# Antibody variants at the surface of ribonuclease VapC

The target is the ribonuclease VapC, and the site is a patch of helices and adjoining loops.

Target sequence: MKVLDANFLIDYLNGEPAVERYYEANDGDREVWIAPAPAYAEALVGVGNLPDASVDDAIGALAWTEVYAVDEAVSEEAGYVADEVGAEGPFLDGVDATVAAVGRELDSPVVSADGDLTHDETRKVVEVENYRSPDPKR

Starting antibody Fv: VH: QVQLQESGAGLVKPSETLSLTCGVAGGAIKFFYWSWIRQPPGKGLEWIGEIEASGSTNYNPSLKSRVTISVDTSKSQFSLKLSSVTAADTAVYYCARGSWGLRNPKNFAYWGQGTLVTVSS VL: DIQMTQSPSILSASVGDRVTITCRASQSISSWLAWYQQKPGKAPTLVIYDASKLQSGVPSRFSGTESGTEFTLTISSLQPDDFATYYCQQGYSTPWTFGQGTKLEIK

Modelled complex:
């Protein structure tokens, strides 16, 4: 299982080669690709705010992902993750903290190139793989 | 490296259905757009249609009433059916991988080797 | 449908010549044009994408330029391997359409 952040989804929609390399290197069609609902929403809002872009087309293009709903338990977990990271690391925003909480809930890596999610202090509380790095686990 | 290979019958009788399969190796079939393109002998290229992982299709309007494209992700294959064929459908048929992403220009970096289909009584 | 009109239909040239092939779109297609090379009995191969970007593995003697709705493929010094048929293709809107082709022959 891999838990995707919003920037991964946006980079996919923009045809970013790093996304393809990561997808194929990590079992591709045979892996389960989790898009937390807040990250999925952020990517679709980005499309909706662009002229000449179709949200319906973006929904179709992301059909290879499984959208993960955020309930009360995951929302509370996001608060705990942010507190744990923020002691010595960055202050995670609501979407980043929620993505990290889904990763911890599912005991699965968060896939991100975001500086706050790839920060050493964040990596102490959830597994993170940087799809833009030559060594994603670093 | 992504590799594509067409397969199917090379001879089809008029009024019957042309049926081809493209096998995809070394690439993620769910991730891309997959096209069929044909070339009548000594003539130019005609795009037939495309399919994406959602099963959503776009067909050339000139062929839309006769074309069905489908994908089988478990077998890493996609297929073409062209109904009610005539001699005008005699061509080399290519499968190709289209570029991915929204608002990106469509181009075809990877092609199968092509298979000749002859429509003859 | 966006029509792509190539000229010339046939071009005779010698090794070492500078050759130019032109493609005109029936409407604005941004820079979303590709050029393909096809040799007899072979599938097309992508040469240029986004009007001017060289595909990986393609020799630097190939280049593409654009002006409005007119697109140009240039081979700066023709080599024996370059004798083929060339197609342009618009990637702006469906149906994806190709030019009718330009056959580049030995003079």
């Amino acid at each position: 299982m891999k838990v995707l952040d919003a920037n991964f989804l946006i980079d996919y929609l923009n045809g970013e080669p790093a996304v393809e390399r990561y997808y194929e290197a990590n079992d591709g069609d045979r892996e389960v690709w989790i898009a937390p609902a807040p990250a999925y929403a952020e990517a679709l809002v980005g499309v909706g705010n662009l002229p000449d872009a179709s949200v319906d087309d973006a929904i179709g293009a992301l059909a290879w992902t499984e959208v993960y709903a955020v309930d009360e338990a995951v929302s509370e977990e996001a608060g705990y993750v942010a507190d744990e990271v923020g002691a010595e690391g960055p202050f995670l925003d609501g979407v980043d903290a929620t993505v990290a909480a889904v990763g911890r809930e599912l005991d699965s890596p968060v896939v991100s190139a975001d500086g706050d999610l790839t920060h050493d202090e964040t990596r102490k509380v959830v597994e993170v793989e940087n799809y833009r790095s030559p060594d994603p686990k670093r | 490296q992504v590799q594509l290979q067409e397969s199917g019958a090379g001879l089809v009788k008029p009024s019957e259905t042309l049926s081809l399969t493209c096998g995809v190796a070394g690439g993620a079939i769910k991730f891309f757009y997959w096209s069929w393109i044909r070339q009548p002998p000594g003539k130019g290229l005609e795009w037939i249609g495309e399919i994406e992982a959602s099963g959503s299709t776009n067909y050339n309007p000139s062929l839309k009433s006769r074309v069905t494209i489908s994908v089988d992700t478990s077998k890493s294959q996609f297929s073409l059916k062209l109904s009610s064929v005539t001699a005008a459908d005699t061509a080399v048929y290519y499968c190709a991988r289209g570029s991915w992403g929204l608002r990106n220009p469509k181009n075809f970096a990877y092609w199968g080797q092509g298979t000749l289909v002859t429509v003859s009584s | 449908d966006i029509q792509m009109t190539q000229s010339p239909s046939i071009l005779s040239a010698s090794v070492g010549d500078r050759v130019t092939i032109t493609c005109r779109a029936s409407q604005s297609i941004s820079s979303w044009l590709a050029w393909y090379q096809q040799k007899p009995g072979k599938a097309p191969t992508l040469v240029i994408y986004d009007a001017s970007k060289l595909q990986s593995g393609v020799p630097s003697r190939f280049s593409g330029t654009e002006s409005g709705t007119e697109f140009t493929l240039t081979i700066s010094s023709l080599q024996p391997d370059d004798f083929a048929t060339y197609y342009c293709q618009q990637g702006y809107s469906t149906p994806w359409t190709f030019g009718q082709g330009t056959k580049l022959e030995i003079k």

All structures and effects described here are computed, with each modelled complex assessed at its interface, and none is measured. Numbering is sequential along each chain. Antibody residues are marked heavy or light, and each design is compared with the template, the best design so far.

At the start, heavy CDR-H1 lies against target Y12, E20, Y23, D29 and W64, while CDR-H3 reaches from target E20 past L13 to D57.

## CDR-H1 and CDR-H3 around target Y12 and L13

Design 1, heavy L102→P, is predicted to bind worse. The CDR-H3 leucine rests against target L13, D57 and A58 and shares a backbone hydrogen bond with L13. Proline has no amide hydrogen, which may break that bond, but the variant cannot be placed reliably.

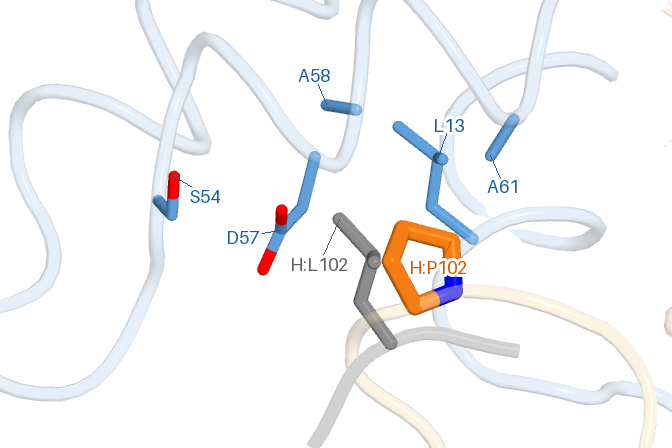
Heavy L102→P near target L13, D57 and A58, with the old side chain gray, the new one orange and target residues blue. Throughout, dashed lines are the polar contacts of just the one model drawn; the text goes by what most predictions agree on, which may be fewer bonds.

Design 2 combines heavy A28→R, F31→L and W100→L, and predicted affinity decreases. In the template, heavy A28 touches target Y23, heavy F31 sits among target Y12, V19, E20, Y23 and W64, and heavy W100 covers target Y12, G15 and E20. Lost packing is plausible, but the new pose is uncertain and no mutation can be singled out.

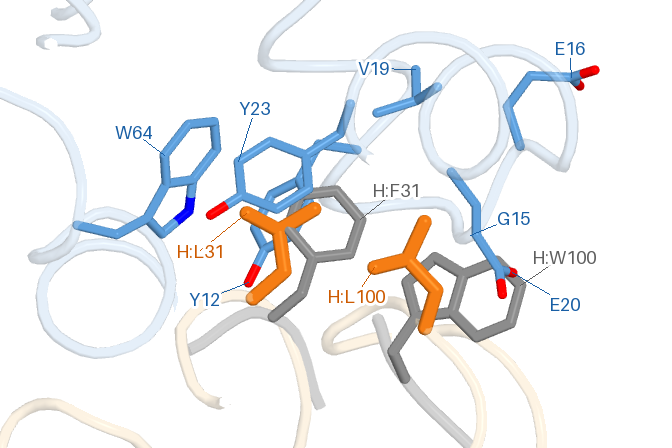
Heavy F31→L and W100→L near target Y12, G15, E20 and Y23.

Heavy F31→L, F32→L and G101→K, in design 3, are predicted to destabilize the complex. They remove adjacent CDR-H1 rings, both against target E20, and put lysine where glycine just grazes target Y12, L13 and G15. Space may be short there, although no dependable pose shows it.

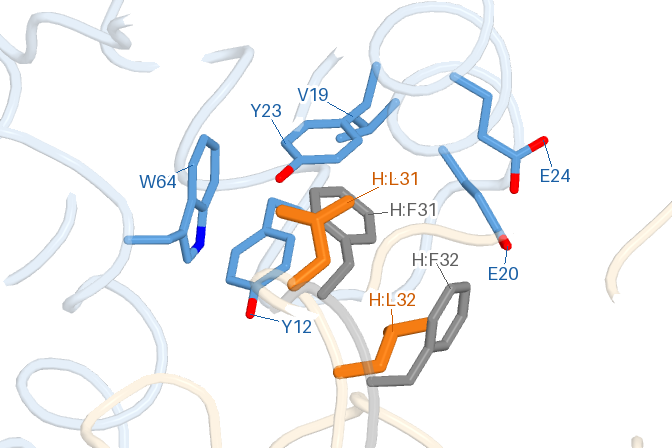
Heavy F31→L and F32→L near target Y12, E20, Y23 and W64.

Design 4, with heavy K30→E, F32→D and S54→G, is expected to reduce affinity. Heavy K30 originally hydrogen-bonds to target D29, heavy F32 meets target E20, and heavy S54 in CDR-H2 is peripheral. New carboxylates beside target acids could be repelled, though the resulting geometry is unresolved.

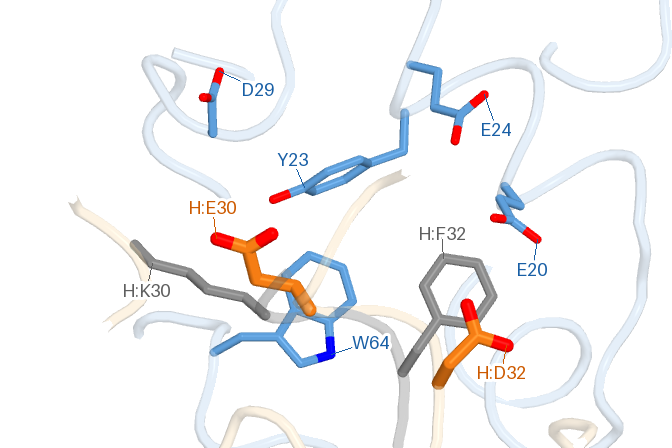
Heavy K30→E and F32→D near target E20, E24 and D29.

Predicted affinity also decreases for design 5, heavy G26→N, K30→H and F31→Y. Heavy G26 only skims target E24, whereas the other mutations alter the contact with target D29 and add a hydroxyl near the largely nonpolar patch at target Y12. Without a reliable pose, the cause stays open.

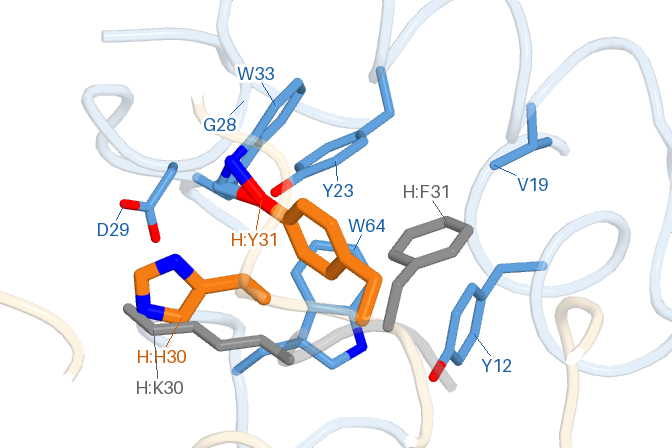
Heavy F31→Y and K30→H near target Y12, Y23, D29 and W64.

Design 6, heavy W100→K, is predicted to bind worse. Lysine might pair with target E20, but it lacks the flat face that tryptophan lays over target Y12 and G15. That packing may matter more than charge, although the lysine's contacts cannot be established.

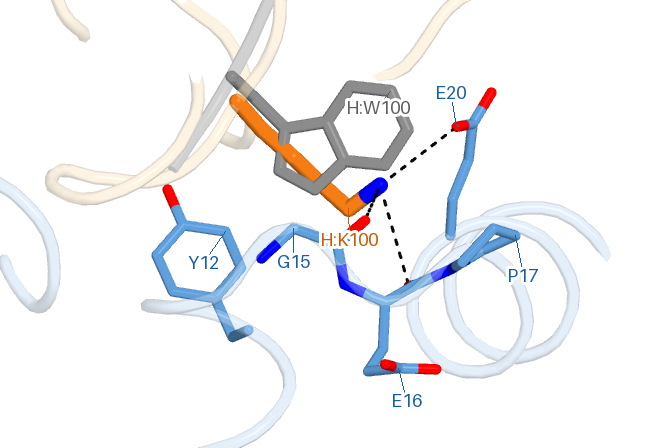
Heavy W100→K near target Y12, G15 and E20.

In design 7, heavy I29→Y, K30→H and F31→D are expected to reduce affinity. In the template, this stretch of backbone hydrogen-bonds to target D29 and Y12. Aspartate would bring charge into the phenylalanine's nonpolar surroundings, but the pose is uncertain and the mutations cannot be separated.

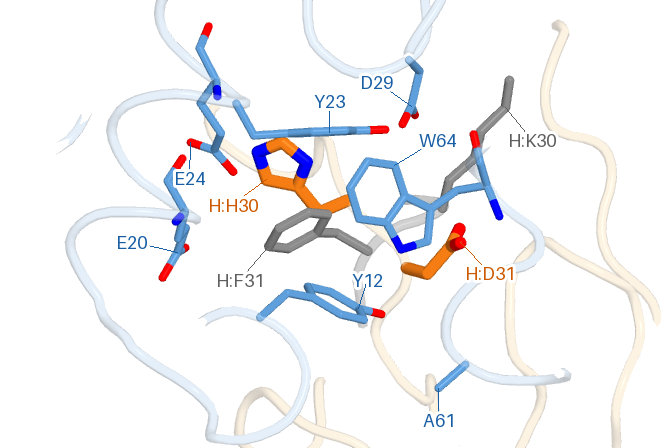
Heavy F31→D and K30→H, laid onto the template's pose, near target Y12, E20, Y23 and D29.

With heavy W100→F alone, design 8, predicted affinity increases greatly. Phenylalanine keeps the contacts with target Y12, G15 and E20 and adds E16 and V19. Heavy E52 and S54 also come to rest on target G60, and heavy N104 on target N14, suggesting that the smaller ring lets the loops settle closer. This design becomes the template.

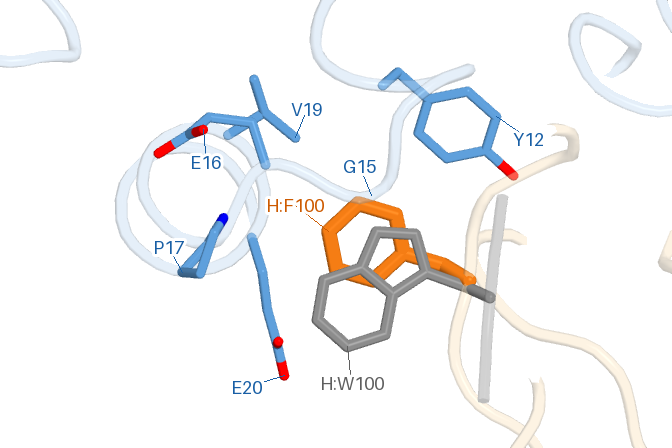
Heavy W100→F near target Y12, G15, E16, V19 and E20.

## The flanks at target D29 and L50

Design 9, heavy I29→W, is predicted to bind far worse. Its backbone bond to target D29 survives, but neighbouring heavy K30 loses its own backbone bond and packing there and meets target W64. Heavy E52 also loses its packing on target G60. The bulky ring may displace CDR-H1, at a cost that a new salt bridge from heavy R97 to target E24 does not offset.

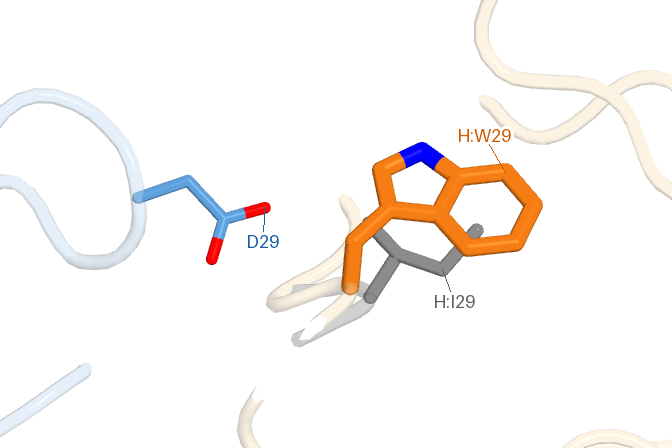
Heavy I29→W beside target D29.

Heavy R103→L, design 10, is expected to enhance affinity. In the template, this CDR-H3 arginine touches target L50 and forms a salt bridge with D52. Leucine gives up the bridge, keeps the target L50 contact and the backbone bond to target L13, and now also packs against L13. Nonpolar contact between these leucines seems worth more than the charge pair, and the mutation is carried forward.

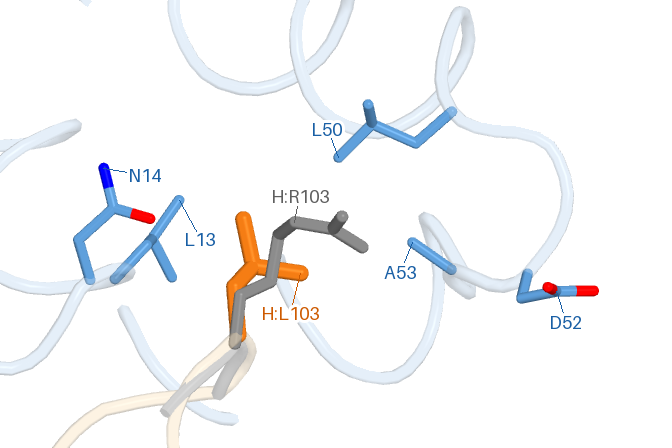
Heavy R103→L near target L13, L50 and D52.

## The surface from target W64 to N14

Design 11 carries heavy F31→I, L102→P and N104→I and is predicted to destabilize the complex. Heavy I31 keeps target Y12, Y23 and W64 but loses V19 and E20, while heavy I104 still touches target N14. Proline stays against target L13 without the backbone hydrogen bond, a possible cause that agrees with design 1.

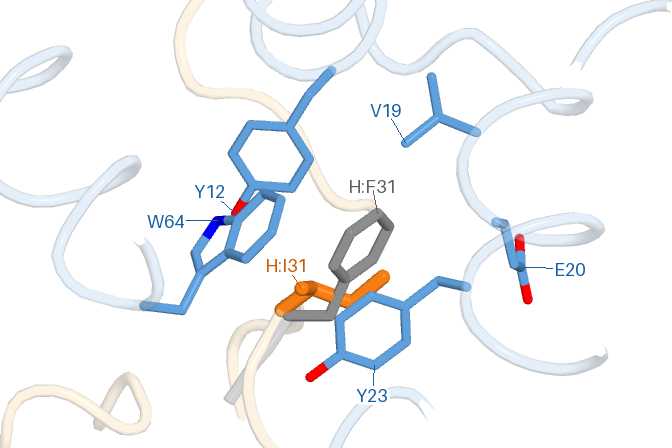
Heavy F31→I near target Y12, V19, E20, Y23 and W64.

Design 12 carries heavy F31→I, E52→Q and L102→V and is predicted to bind better. Heavy I31 makes the same contacts as in design 11, but valine preserves the backbone bond to target L13 and the packing on L13, D57 and A58. In CDR-H2, glutamine removes a charge and bonds to the backbone of target G60 instead of A61. No single mutation can take the credit, and all three enter the template.

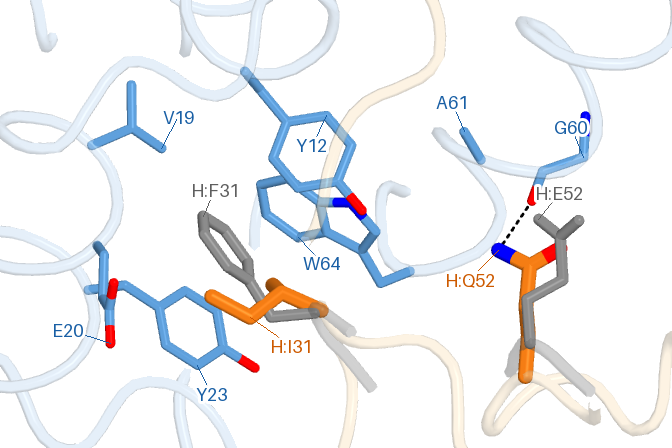
Heavy F31→I and E52→Q near target Y12, Y23, G60, A61 and W64.

Predicted affinity decreases with heavy S54→Y, L103→V and N104→Y in design 13. Heavy Y54 packs against target A63 and W64, and heavy Y104 adds target G15. The shorter heavy V103, however, loses its packing on target L13 and N14, and heavy Q52 switches from target G60 to Y12 and A61. These shifts may outweigh the added aromatic contact.

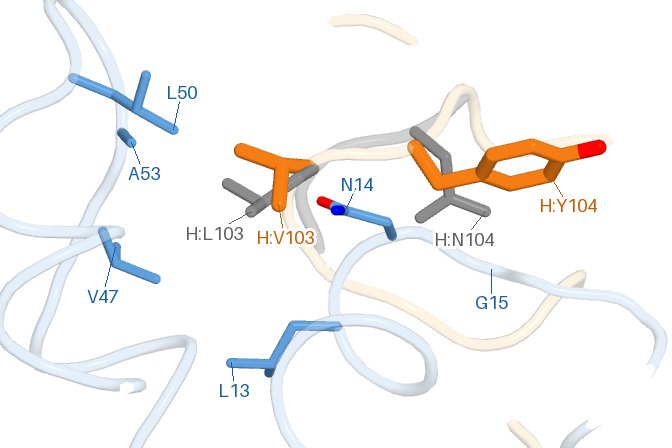
Heavy L103→V and N104→Y near target L13, N14, G15 and L50.

Design 14, heavy L103→M, leaves predicted affinity about the same. Methionine retains the leucine's contacts and reaches target V47, while heavy Q52 loses its bond to target G60. Either nonpolar side chain appears to fit, and the template keeps leucine.

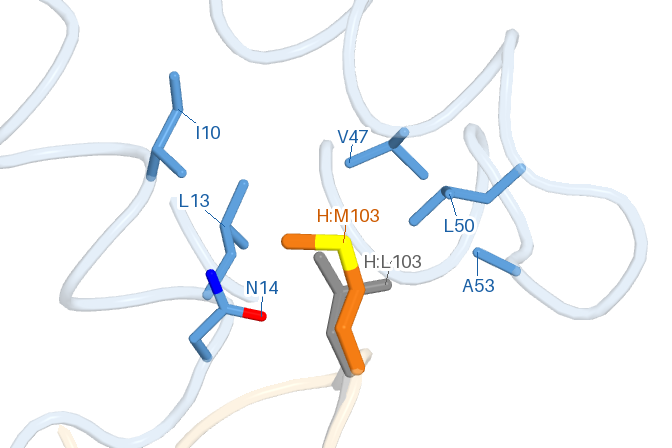
Heavy L103→M near target L13, N14, V47 and L50.

## The acidic residues at target E20 and D29

Heavy F100→E, design 15, is expected to reduce affinity. The ring's packing on target Y12, G15, E16 and E20 shrinks to G15 alone, and the new carboxylate lies close to that of target E20. Heavy V102 also loses packing on target L13 and D57. Repulsion and poorer fit probably both contribute.

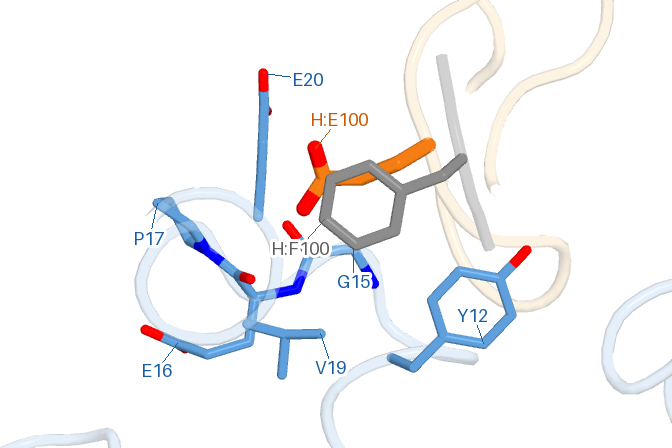
Heavy F100→E near target Y12, G15, E16 and E20.

Design 16, with heavy I29→R, F32→N and N104→T, is predicted to destabilize the complex severely. Arginine gains a salt bridge to target D29, asparagine replaces packing on target E20 with a hydrogen bond, and threonine stays on target N14. Heavy F100 loses packing on target E16, as does heavy V102 on target L13. Exposed polar pairs may compensate poorly, but the contacts do not fully explain so large a drop.

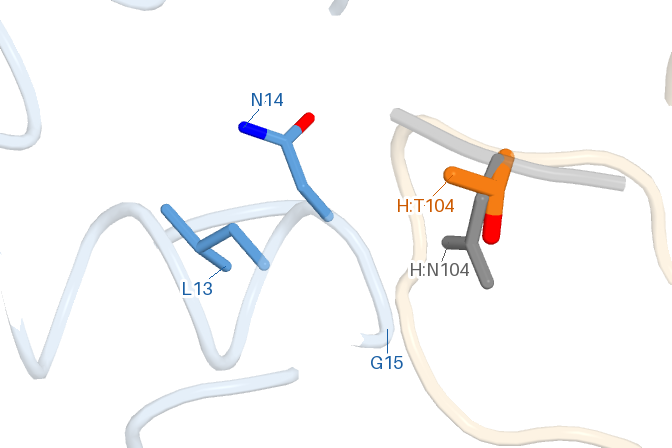
Heavy N104→T near target L13, N14 and G15.

Design 17, heavy I29→M, is predicted to bind about as well as the template. Both residues meet target D29 through the backbone, and flexible methionine presumably fits where tryptophan does not. Isoleucine is retained.

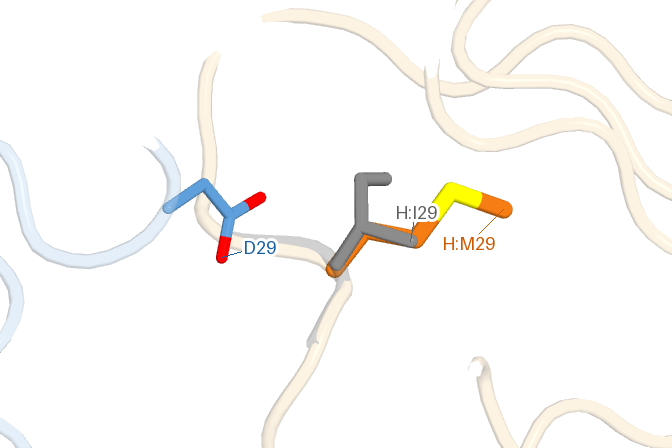
Heavy I29→M beside target D29.

## The whole interface

Design 12 is the best overall and is predicted to bind far better than the start, with a confidently modelled interface. It carries heavy F31→I, E52→Q, W100→F, L102→V and R103→L.

Final sequence: VH: QVQLQESGAGLVKPSETLSLTCGVAGGAIKIFYWSWIRQPPGKGLEWIGEIQASGSTNYNPSLKSRVTISVDTSKSQFSLKLSSVTAADTAVYYCARGSFGVLNPKNFAYWGQGTLVTVSS VL: DIQMTQSPSILSASVGDRVTITCRASQSISSWLAWYQQKPGKAPTLVIYDASKLQSGVPSRFSGTESGTEFTLTISSLQPDDFATYYCQQGYSTPWTFGQGTKLEIK

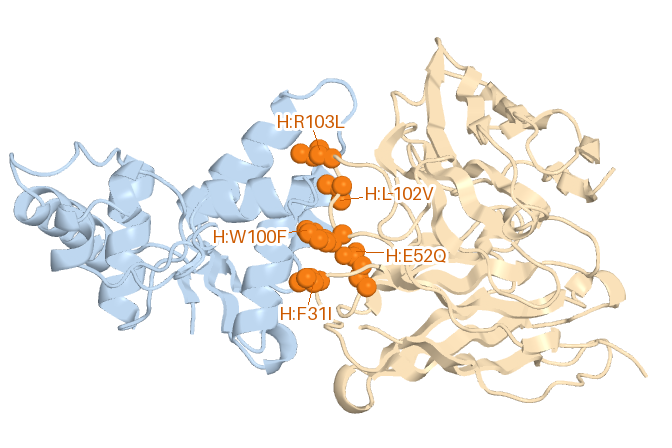
The final complex, with the target pale blue, the antibody pale orange and side chains that differ from the start as orange spheres.

The predictions favor moderately sized nonpolar side chains on heavy-chain loops anchored by backbone hydrogen bonds. The clearest preferences are phenylalanine at heavy 100, over target Y12 and G15, and leucine or methionine at heavy 103, between target L13 and L50. Heavy 102 suits valine or leucine, which keep the bond to target L13. Heavy 31 accepts isoleucine or phenylalanine against the target's aromatic patch. Support for heavy K30, F32 and Q52 comes from their contacts and from combined mutations only.

The predictions disfavor proline at heavy 102, either charge at heavy 100 and tryptophan at heavy 29. Less certainly, they also disfavor polar replacements at heavy 31 and 32. Despite the acidic residues in this site, they reward close packing more than added charge pairs.